The target is a pyridoxamine 5'-phosphate oxidase family protein from Nocardioides.

Target sequence: MDEHGHEDRHEHRAEVGRGQASRAGLTPLTDDECLALLSRAEVGRIAWCTSRGPVVLPVNIRLVGHAVLIRASGLSAMVAKIDAERVAVQVDHLDADRREGWSVLARGRAEVSFGPPTPGSPEPWPPGERSAAVRVTVDELSGRRLTAGQ

Starting binder sequence: SEDERMAALLEFAERKLAGAKSVEAFEEIAKRIFRKIDEDFPETEAKRALRKTVAKMIKHYLPVLKKRLAQ

The predicted pose of the binder on its target:
């Protein structure tokens, strides 16, 4: 069975093992699915725009409510640059053998604070004990699930 | 690189502000840090980011110092 408008229909392979009839696809995730996946993540990427273009760096994260907490190891240029800026936080998982996975993008405003660590803050992936914390208040979520073709 | 110089300045600023022994010393340290930022980072983006972050440090550390001195 090939290309038909179907809302919840199983794919079926008419006649032949044609690779394109059941190829891998990307389907959108709901906001609730995005939150669930994001809540299990411990590592992600933060992205922001500069006058020279976008920058992306790996970070340790933890979702608490609708905020992504990021623990920076020490004071860095990143911490200074992202404060009060709109940023994106991305997490994903890919099982290369099964060609399956998902990706979640959370967008919001970053706020840098100083003081004792907030309960629930992530442990930094590299060791660190600086007092700076980054909180991204999420106001946009999107995500996609990759499913393998059979 | 500029990022390394920014990080070094921020680490210096936090150490000096957190270690100040009086409000007068704290305020003098803060003035010196802002001058250093303006002199060493003339590029508008870096200067703005550094000044904003140091202002947040001051907002955090000055009340801590005042509370400690009142004890």
């Amino acid at each position: 069975m090939d290309e038909h408008g179907h809302e919840d229909r199983h794919e079926h392979r008419a006649e032949v093992g044609r690779g394109q009839a059941s190829r891998a696809g990307l389907t959108p995730l709901t906001d609730d699915e995005c939150l669930a996946l994001l809540s299990r993540a411990e590592v992600g990427r933060i992205a922001w725009c500069t006058s020279r273009g976008p920058v992306v760096l790996p970070v340790n994260i933890r979702l608490v409510g609708h905020a992504v907490l990021i623990r920076a190891s020490g004071l860095s240029a990143m911490v200074a640059k992202i404060d009060a800026e709109r940023v994106a936080v991305q997490v994903d998982h890919l099982d290369a053998d099964r060609r399956e996975g998902w990706s979640v993008l959370a967008r919001g405003r970053a706020e840098v604070s100083f003081g004792p660590p907030t309960p629930g803050s992530p442990e930094p992936w590299p060791p660190g004990e600086r007092s700076a914390a980054v909180r991204v208040t999420v106001d946009e979520l999107s995500g996609r699930r990759l499913t393998a073709g059979q | 690189s500029e990022d390394e110089r920014m990080a070094a300045l921020l680490e210096f600023a936090e150490r000096k502000l957190a270690g100040a022994k009086s409000v007068e010393a704290f305020e003098e340290i803060a003035k010196r840090i802002f001058r250093k930022i303006d002199e060493d980072f003339p590029e508008t983006e870096a200067k703005r980011a550094l000044r904003k972050t140091v202002a947040k440090m001051i907002k955090h550390y000055l009340p801590v110092l005042k509370k400690r001195l009142a004890q």

All structures and outcomes here were computed rather than measured, with each effect drawn from a comparison of predicted interfaces.

The first step was A49F, which according to the structural model left binding about the same. In the binder's third helix, A49 had rested against A80 on a target helix. F49 found no steady partner, and the binder took a different pose. The ring may have been too large for that spot. The starting design stayed as the current lead.

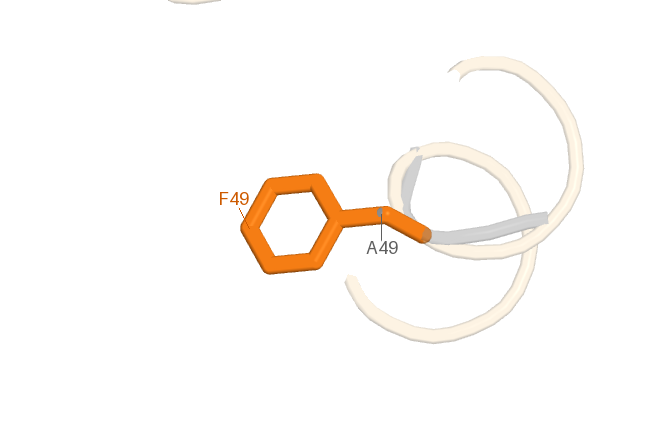
A49F, with the old side chain gray and the new one orange; target residues, blue in the close-ups, are too distant to appear here. Dashes in these pictures mark polar contacts in a single prediction; the discussion ignores those that don't recur across predictions.

Under E14Q, predicted affinity held roughly steady. E14, in the binder's first helix, lay against target L75 and hydrogen-bonded to target S131. Glutamine has much the same shape and did both jobs, so the negative charge appeared dispensable. The swap was not kept.

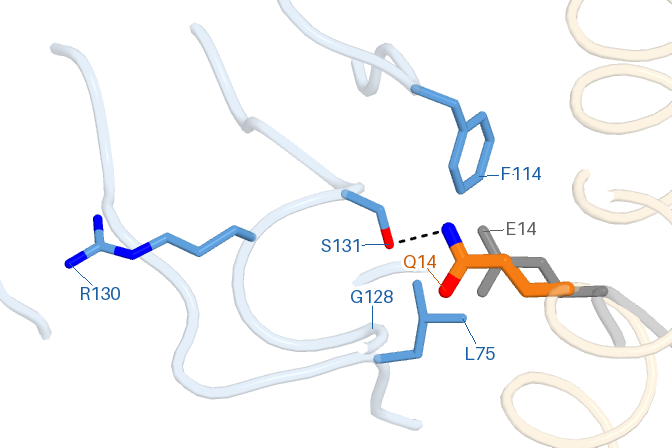
E14Q with target L75, F114, R130 and S131.

Following L10M+E14V+E45L, the modelled complex showed impaired binding. M10 still leaned on target L75, as L10 had, and V14 met target L75 and P127. However, the greasy side chains at 14 and 45 could not keep the hydrogen bonds to target S131 and S51. The pose shifted, bringing new contacts, including a salt bridge from binder E2 to target K81, while binder A49 left target A80 and binder K52 lost its bond to the target's D83 backbone. The lost polar contacts may have outweighed the gains.

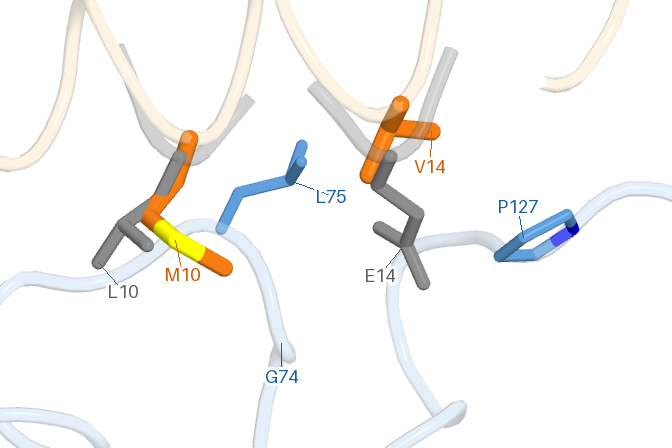
E14V and L10M with target G74, L75 and P127.

The next step, E11L+E14Q+E45A, decreased predicted binding. L11 only grazed the target, much like E11, while Q14 lay against target L75 and R130 and bonded to the S131 backbone. A45 gave up the hydrogen bond to target S51, and binder K52 again let go of the D83 backbone. Since E14Q alone had been neutral, suspicion fell on the other swaps, especially the loss of E45 shared with the previous step.

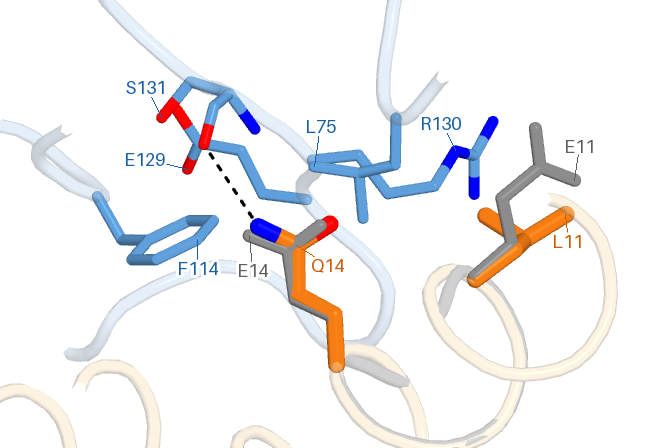
E14Q and E11L with target L75, F114, R130 and S131.

Under D3M+E11D+A49N, computed affinity stayed about level. D3, near the start of the binder's first helix, had sat against target A77 and formed a salt bridge with target K81. None of the new side chains held a steady contact, and the binder lay in a different pose. The contacts did not explain why this cost so little, and the current lead stood.

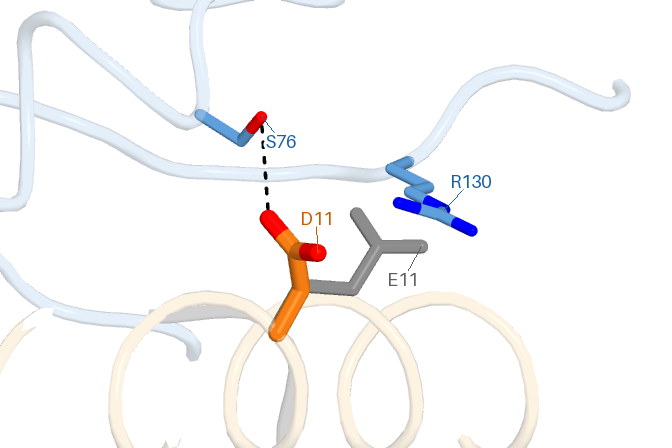
E11D with target S76 and R130.

Following I33T+I58V+H60Y, the complex showed essentially unchanged binding in the model. Binder positions 33 and 58 had no steady target contact before or after. H60, in the third helix, lay against F114 on a target loop, and tyrosine kept that contact while reaching on to G115 and P116. The wider coverage brought no net gain in this combination, which was set aside.

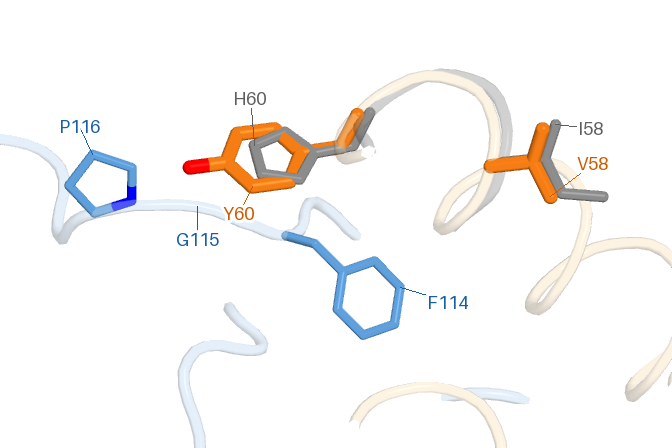
H60Y and I58V with target F114, G115 and P116.

According to the model, E45L+A49I+T53A greatly decreased binding. These swaps ran along one face of the binder's third helix, where E45 had bonded to target S51, A49 had met target A80, and T53 had brushed target A80 and F114. The variant could not be placed reliably on the target, so there were no new contacts to read. Removing a hydrogen bond while crowding position 49 may have been too much at once.

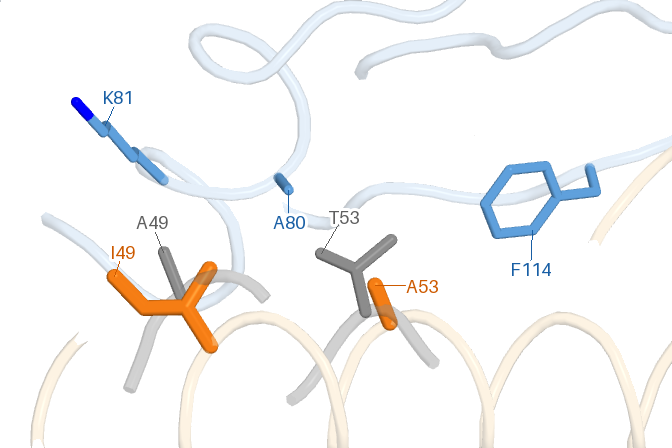
A49I and T53A with target A80, K81 and F114.

Under A25E+F26H+F34L, predicted affinity went down. All three positions were in the binder's second helix, with no steady target contact in either form. Elsewhere, binder E14 gained a salt bridge to target R130 and binder T53 settled on target A80, but the A49 contact with A80 and the K52 bond to the D83 backbone disappeared. Replacing the phenylalanines may have altered how the binder's helices fitted together, affecting the interface indirectly.

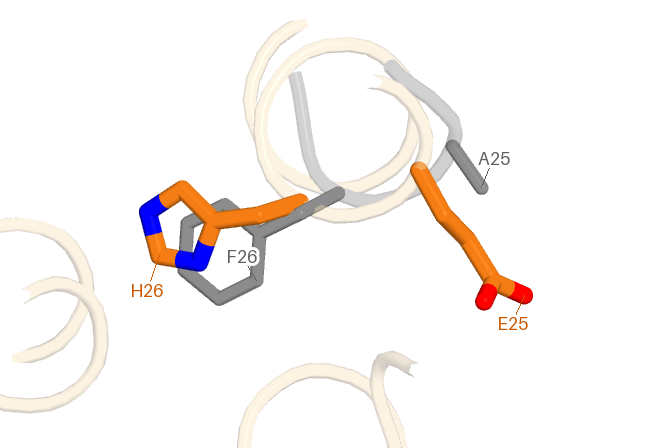
A25E and F26H, with no target residue near enough to draw.

Following E14H+T44P+I58V, the modelled complex showed improved binding. H14 gave up the hydrogen bond to target S131 but lay against both L75 and F114, plausibly because a flat ring suited those hydrophobic side chains. P44, at the start of the binder's third helix, and V58 made no steady target contact, though proline can favor the beginning of a helix. No swap could be credited alone, and all three entered the current lead.

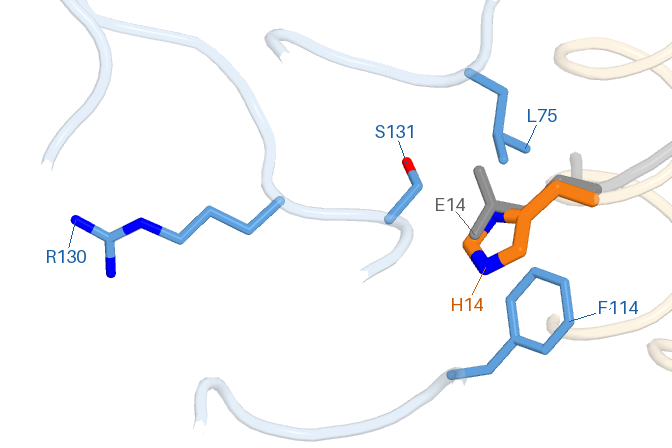
E14H with target L75, F114, R130 and S131.

The model indicated that L10F sharply decreased binding. L10, in the binder's first helix, had been in contact with target L75 in the starting design. With phenylalanine there, no dependable arrangement of the complex emerged. Both residues are hydrophobic, so the likelier problem was shape, with a broad, rigid ring unable to fit where leucine had. The swap was dropped.

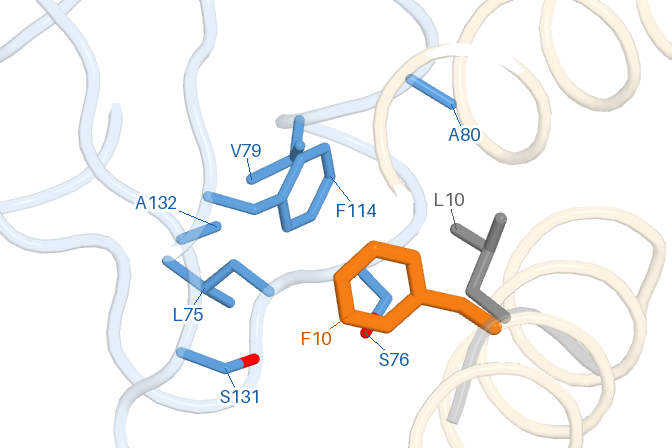
L10F with target L75, S76, V79, A80 and F114.

Under T53F, predicted affinity went up. Threonine, midway along the binder's third helix, had only skimmed target A80 and F114. Phenylalanine reached L75, V79, A80, D83, V112 and F114, a mostly hydrophobic patch assembled from the target's helix, strand and loops. The ring apparently filled space that the small, polar threonine had left open. Binder H14 lost its contact with F114, but the net gain brought F53 into the current lead.

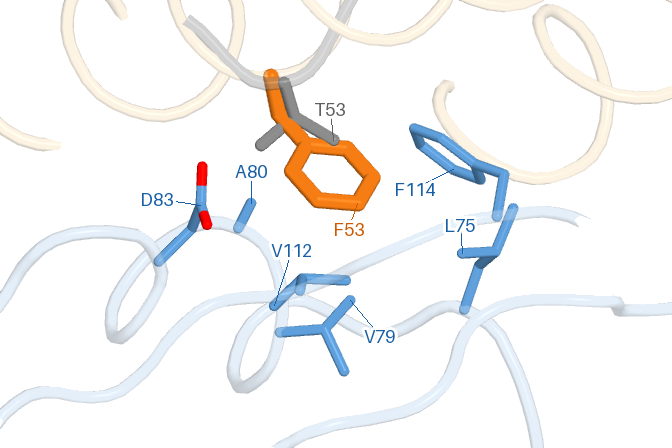
T53F with target L75, V79, A80, D83, V112 and F114.

Following A7F+F53Q+K56F, the complex showed severely impaired binding in the model. K56, a turn beyond F53, had lain against target D83 and F114, formed a salt bridge with D83 and bonded to the V112 backbone. Neither Q53 nor F56 kept a steady contact, and the binder adopted another pose, with F7 against target L75. Putting a polar group at the hydrophobic patch and a ring in place of the charge probably mismatched both sites.

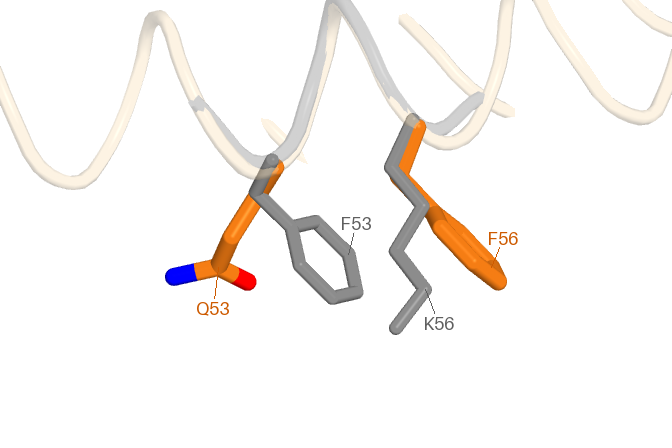
F53Q and K56F, with no target residue in range.

According to the model, A7V decreased binding. A7, in the binder's first helix, lightly touched target L75, S76 and A77. Valine pressed more firmly on S76, while far along the chain binder Y61 lost a contact with target F114. The branched side chain may have nudged the binder out of its seat, so alanine stayed.

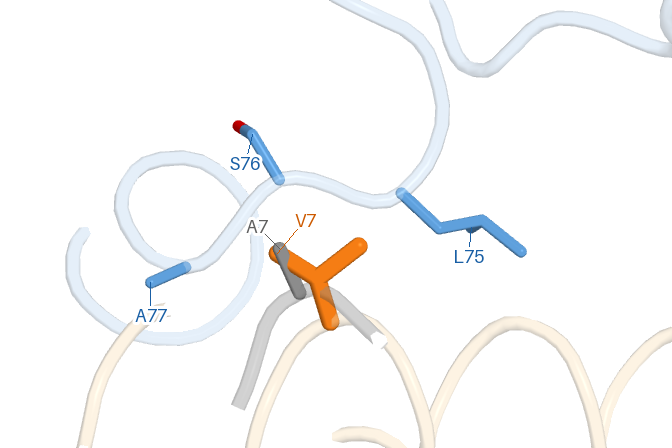
A7V with target L75, S76 and A77.

Under D3G+A49K+F53Y, computed affinity fell. The binder moved to a different pose in which none of these positions held the target. Glycine could not replace the salt bridge from D3 to target K81, lysine put a long, positive side chain where A49 had met A80 and K81, and tyrosine added a hydroxyl to the ring that had filled the hydrophobic patch. Any of these could have contributed.

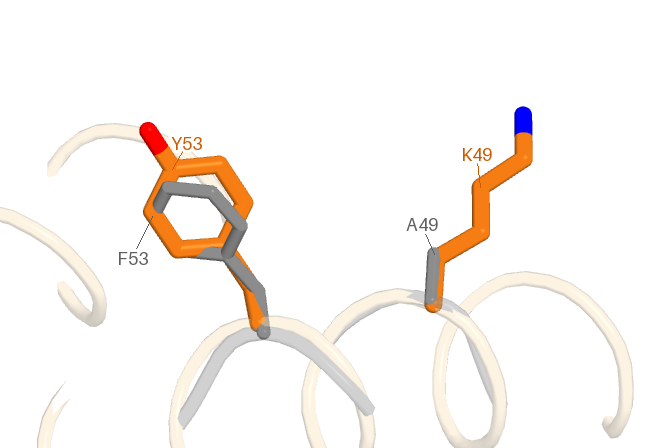
F53Y and A49K, with no target residue close enough to show.

Following E11Q, the modelled complex showed improved binding. E11, in the binder's first helix, had made only glancing contact with target L75, whereas Q11 hydrogen-bonded to that residue's backbone. Glutamine's amide can donate a hydrogen bond, which a charged glutamate cannot, and this probably accounted for the gain. Neither leucine nor aspartate, tried there earlier in combinations, had formed such a bond. Q11 joined the current lead.

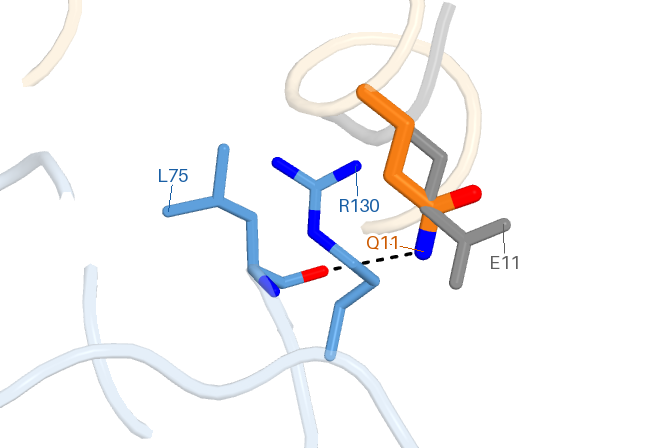
E11Q with target L75 and R130.

The model had L10F+A49L+H60L decreasing binding. In the current lead, L10 lightly touched target L75, S76 and A80, A49 rested on A80 and K81, and H60 lay on F114. All these contacts vanished as the binder took a different pose. L10F had already been damaging alone, and no larger residue tried at 49 had preserved the pose, so the effect of H60L could not be separated out.

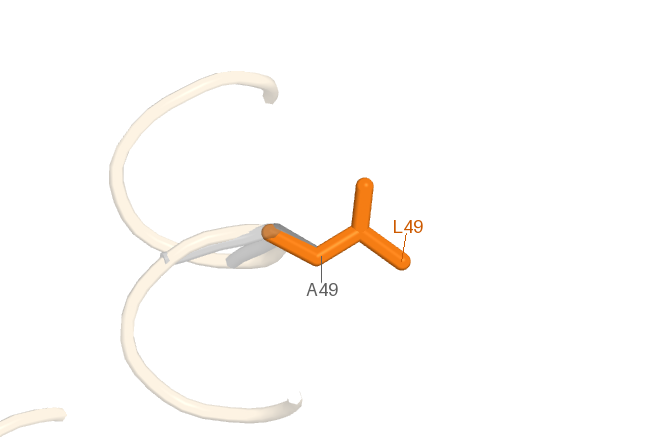
A49L, with no target residue within drawing distance.

Under F53V, predicted affinity dropped. Of the broad target patch that F53 had covered, valine reached only A80, and binder A49 also lost its contact with target K81. Hydrophobic character alone was evidently not enough, and the position seemed to need the ring's reach toward V79, V112 and F114. F53 was retained.

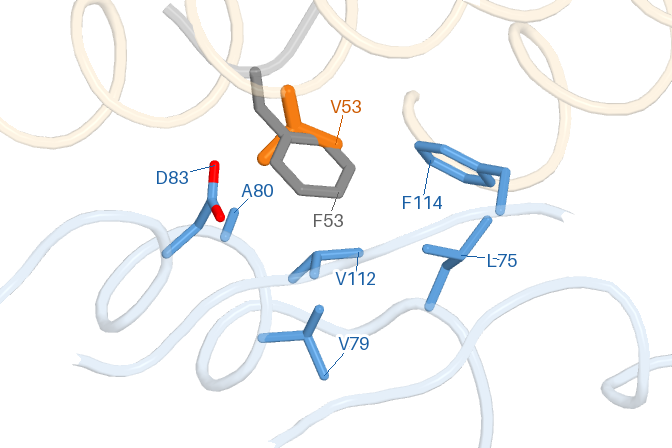
F53V with target L75, V79, A80, D83, V112 and F114.

Following K56G, the complex showed badly impaired binding in the model. Removing the side chain took away the salt bridge to target D83, the hydrogen bond to the V112 backbone and the contact with F114, and the binder ended up in another pose. This single swap supported K56 as an anchor, although glycine may also have loosened the binder's third helix.

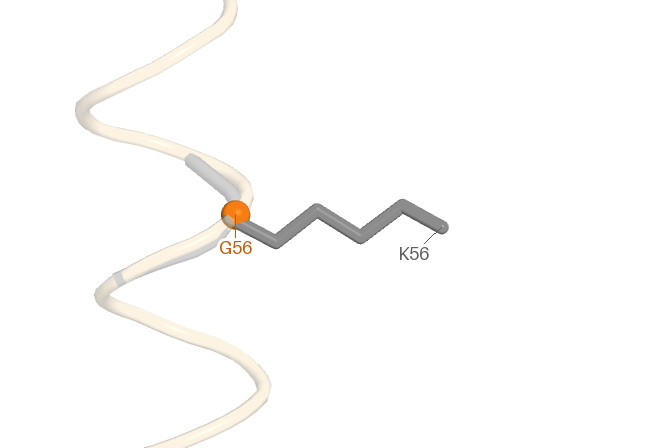
K56G, with no target residue near enough to appear.

According to the model, A7G left binding largely unaffected. Glycine skimmed target L75, S76 and A77 just as alanine had. Binder H14 gained a contact with target S131, while binder A49 lost its contact with target A80. Taken with A7V, this suggested that position 7 mainly needed to stay small. The current lead kept its alanine.

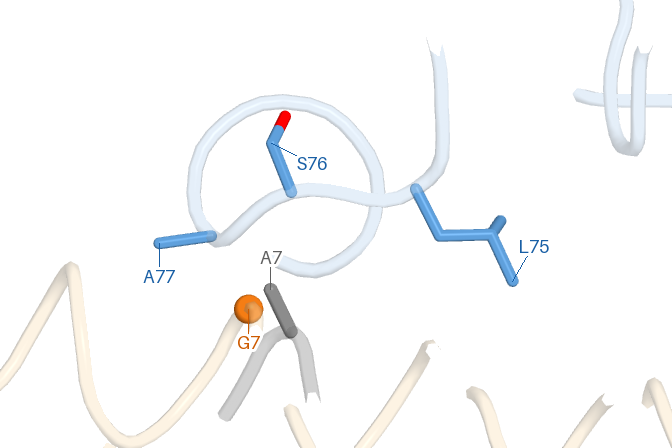
A7G with target L75, S76 and A77.

The best design overall carried E11Q+E14H+T44P+T53F+I58V. Its interface was confidently modelled, and it was predicted to bind far better than the starting design.

Final binder sequence: SEDERMAALLQFAHRKLAGAKSVEAFEEIAKRIFRKIDEDFPEPEAKRALRKFVAKMVKHYLPVLKKRLAQ

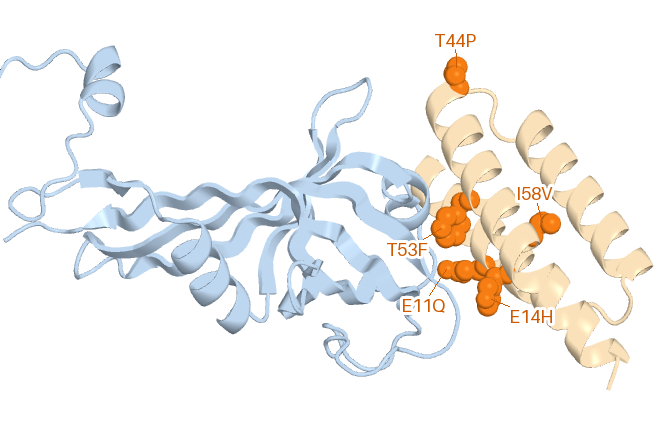
The final complex, with the target pale blue, the binder pale orange and the side chains that differ from the start shown as orange spheres.

For this target, the predictions favored an interface carried by the binder's first and third helices. The clearest preferences were for phenylalanine at binder position 53, filling the patch around target L75, V79, A80, V112 and F114, and lysine at 56, pairing with target D83 and bonding to the V112 backbone. Glutamine at 11 added a hydrogen bond to the target's L75 backbone. Histidine at 14 lay against L75, though its benefit was never isolated from P44 and V58.

Around that center, the favored design kept binder D3 paired with target K81, M6 against A77 and K81, E45 bonded to S51, K52 bonded to the D83 backbone and paired with E85, and M57 and H60 against F114. The predictions favored small side chains at binder positions 7 and 49, and leucine over phenylalanine at 10. They argued against shrinking F53 or removing K56 and, on weaker evidence from combined swaps, against polar groups at 53, nonpolar residues at 45 and replacing the phenylalanines at 26 and 34.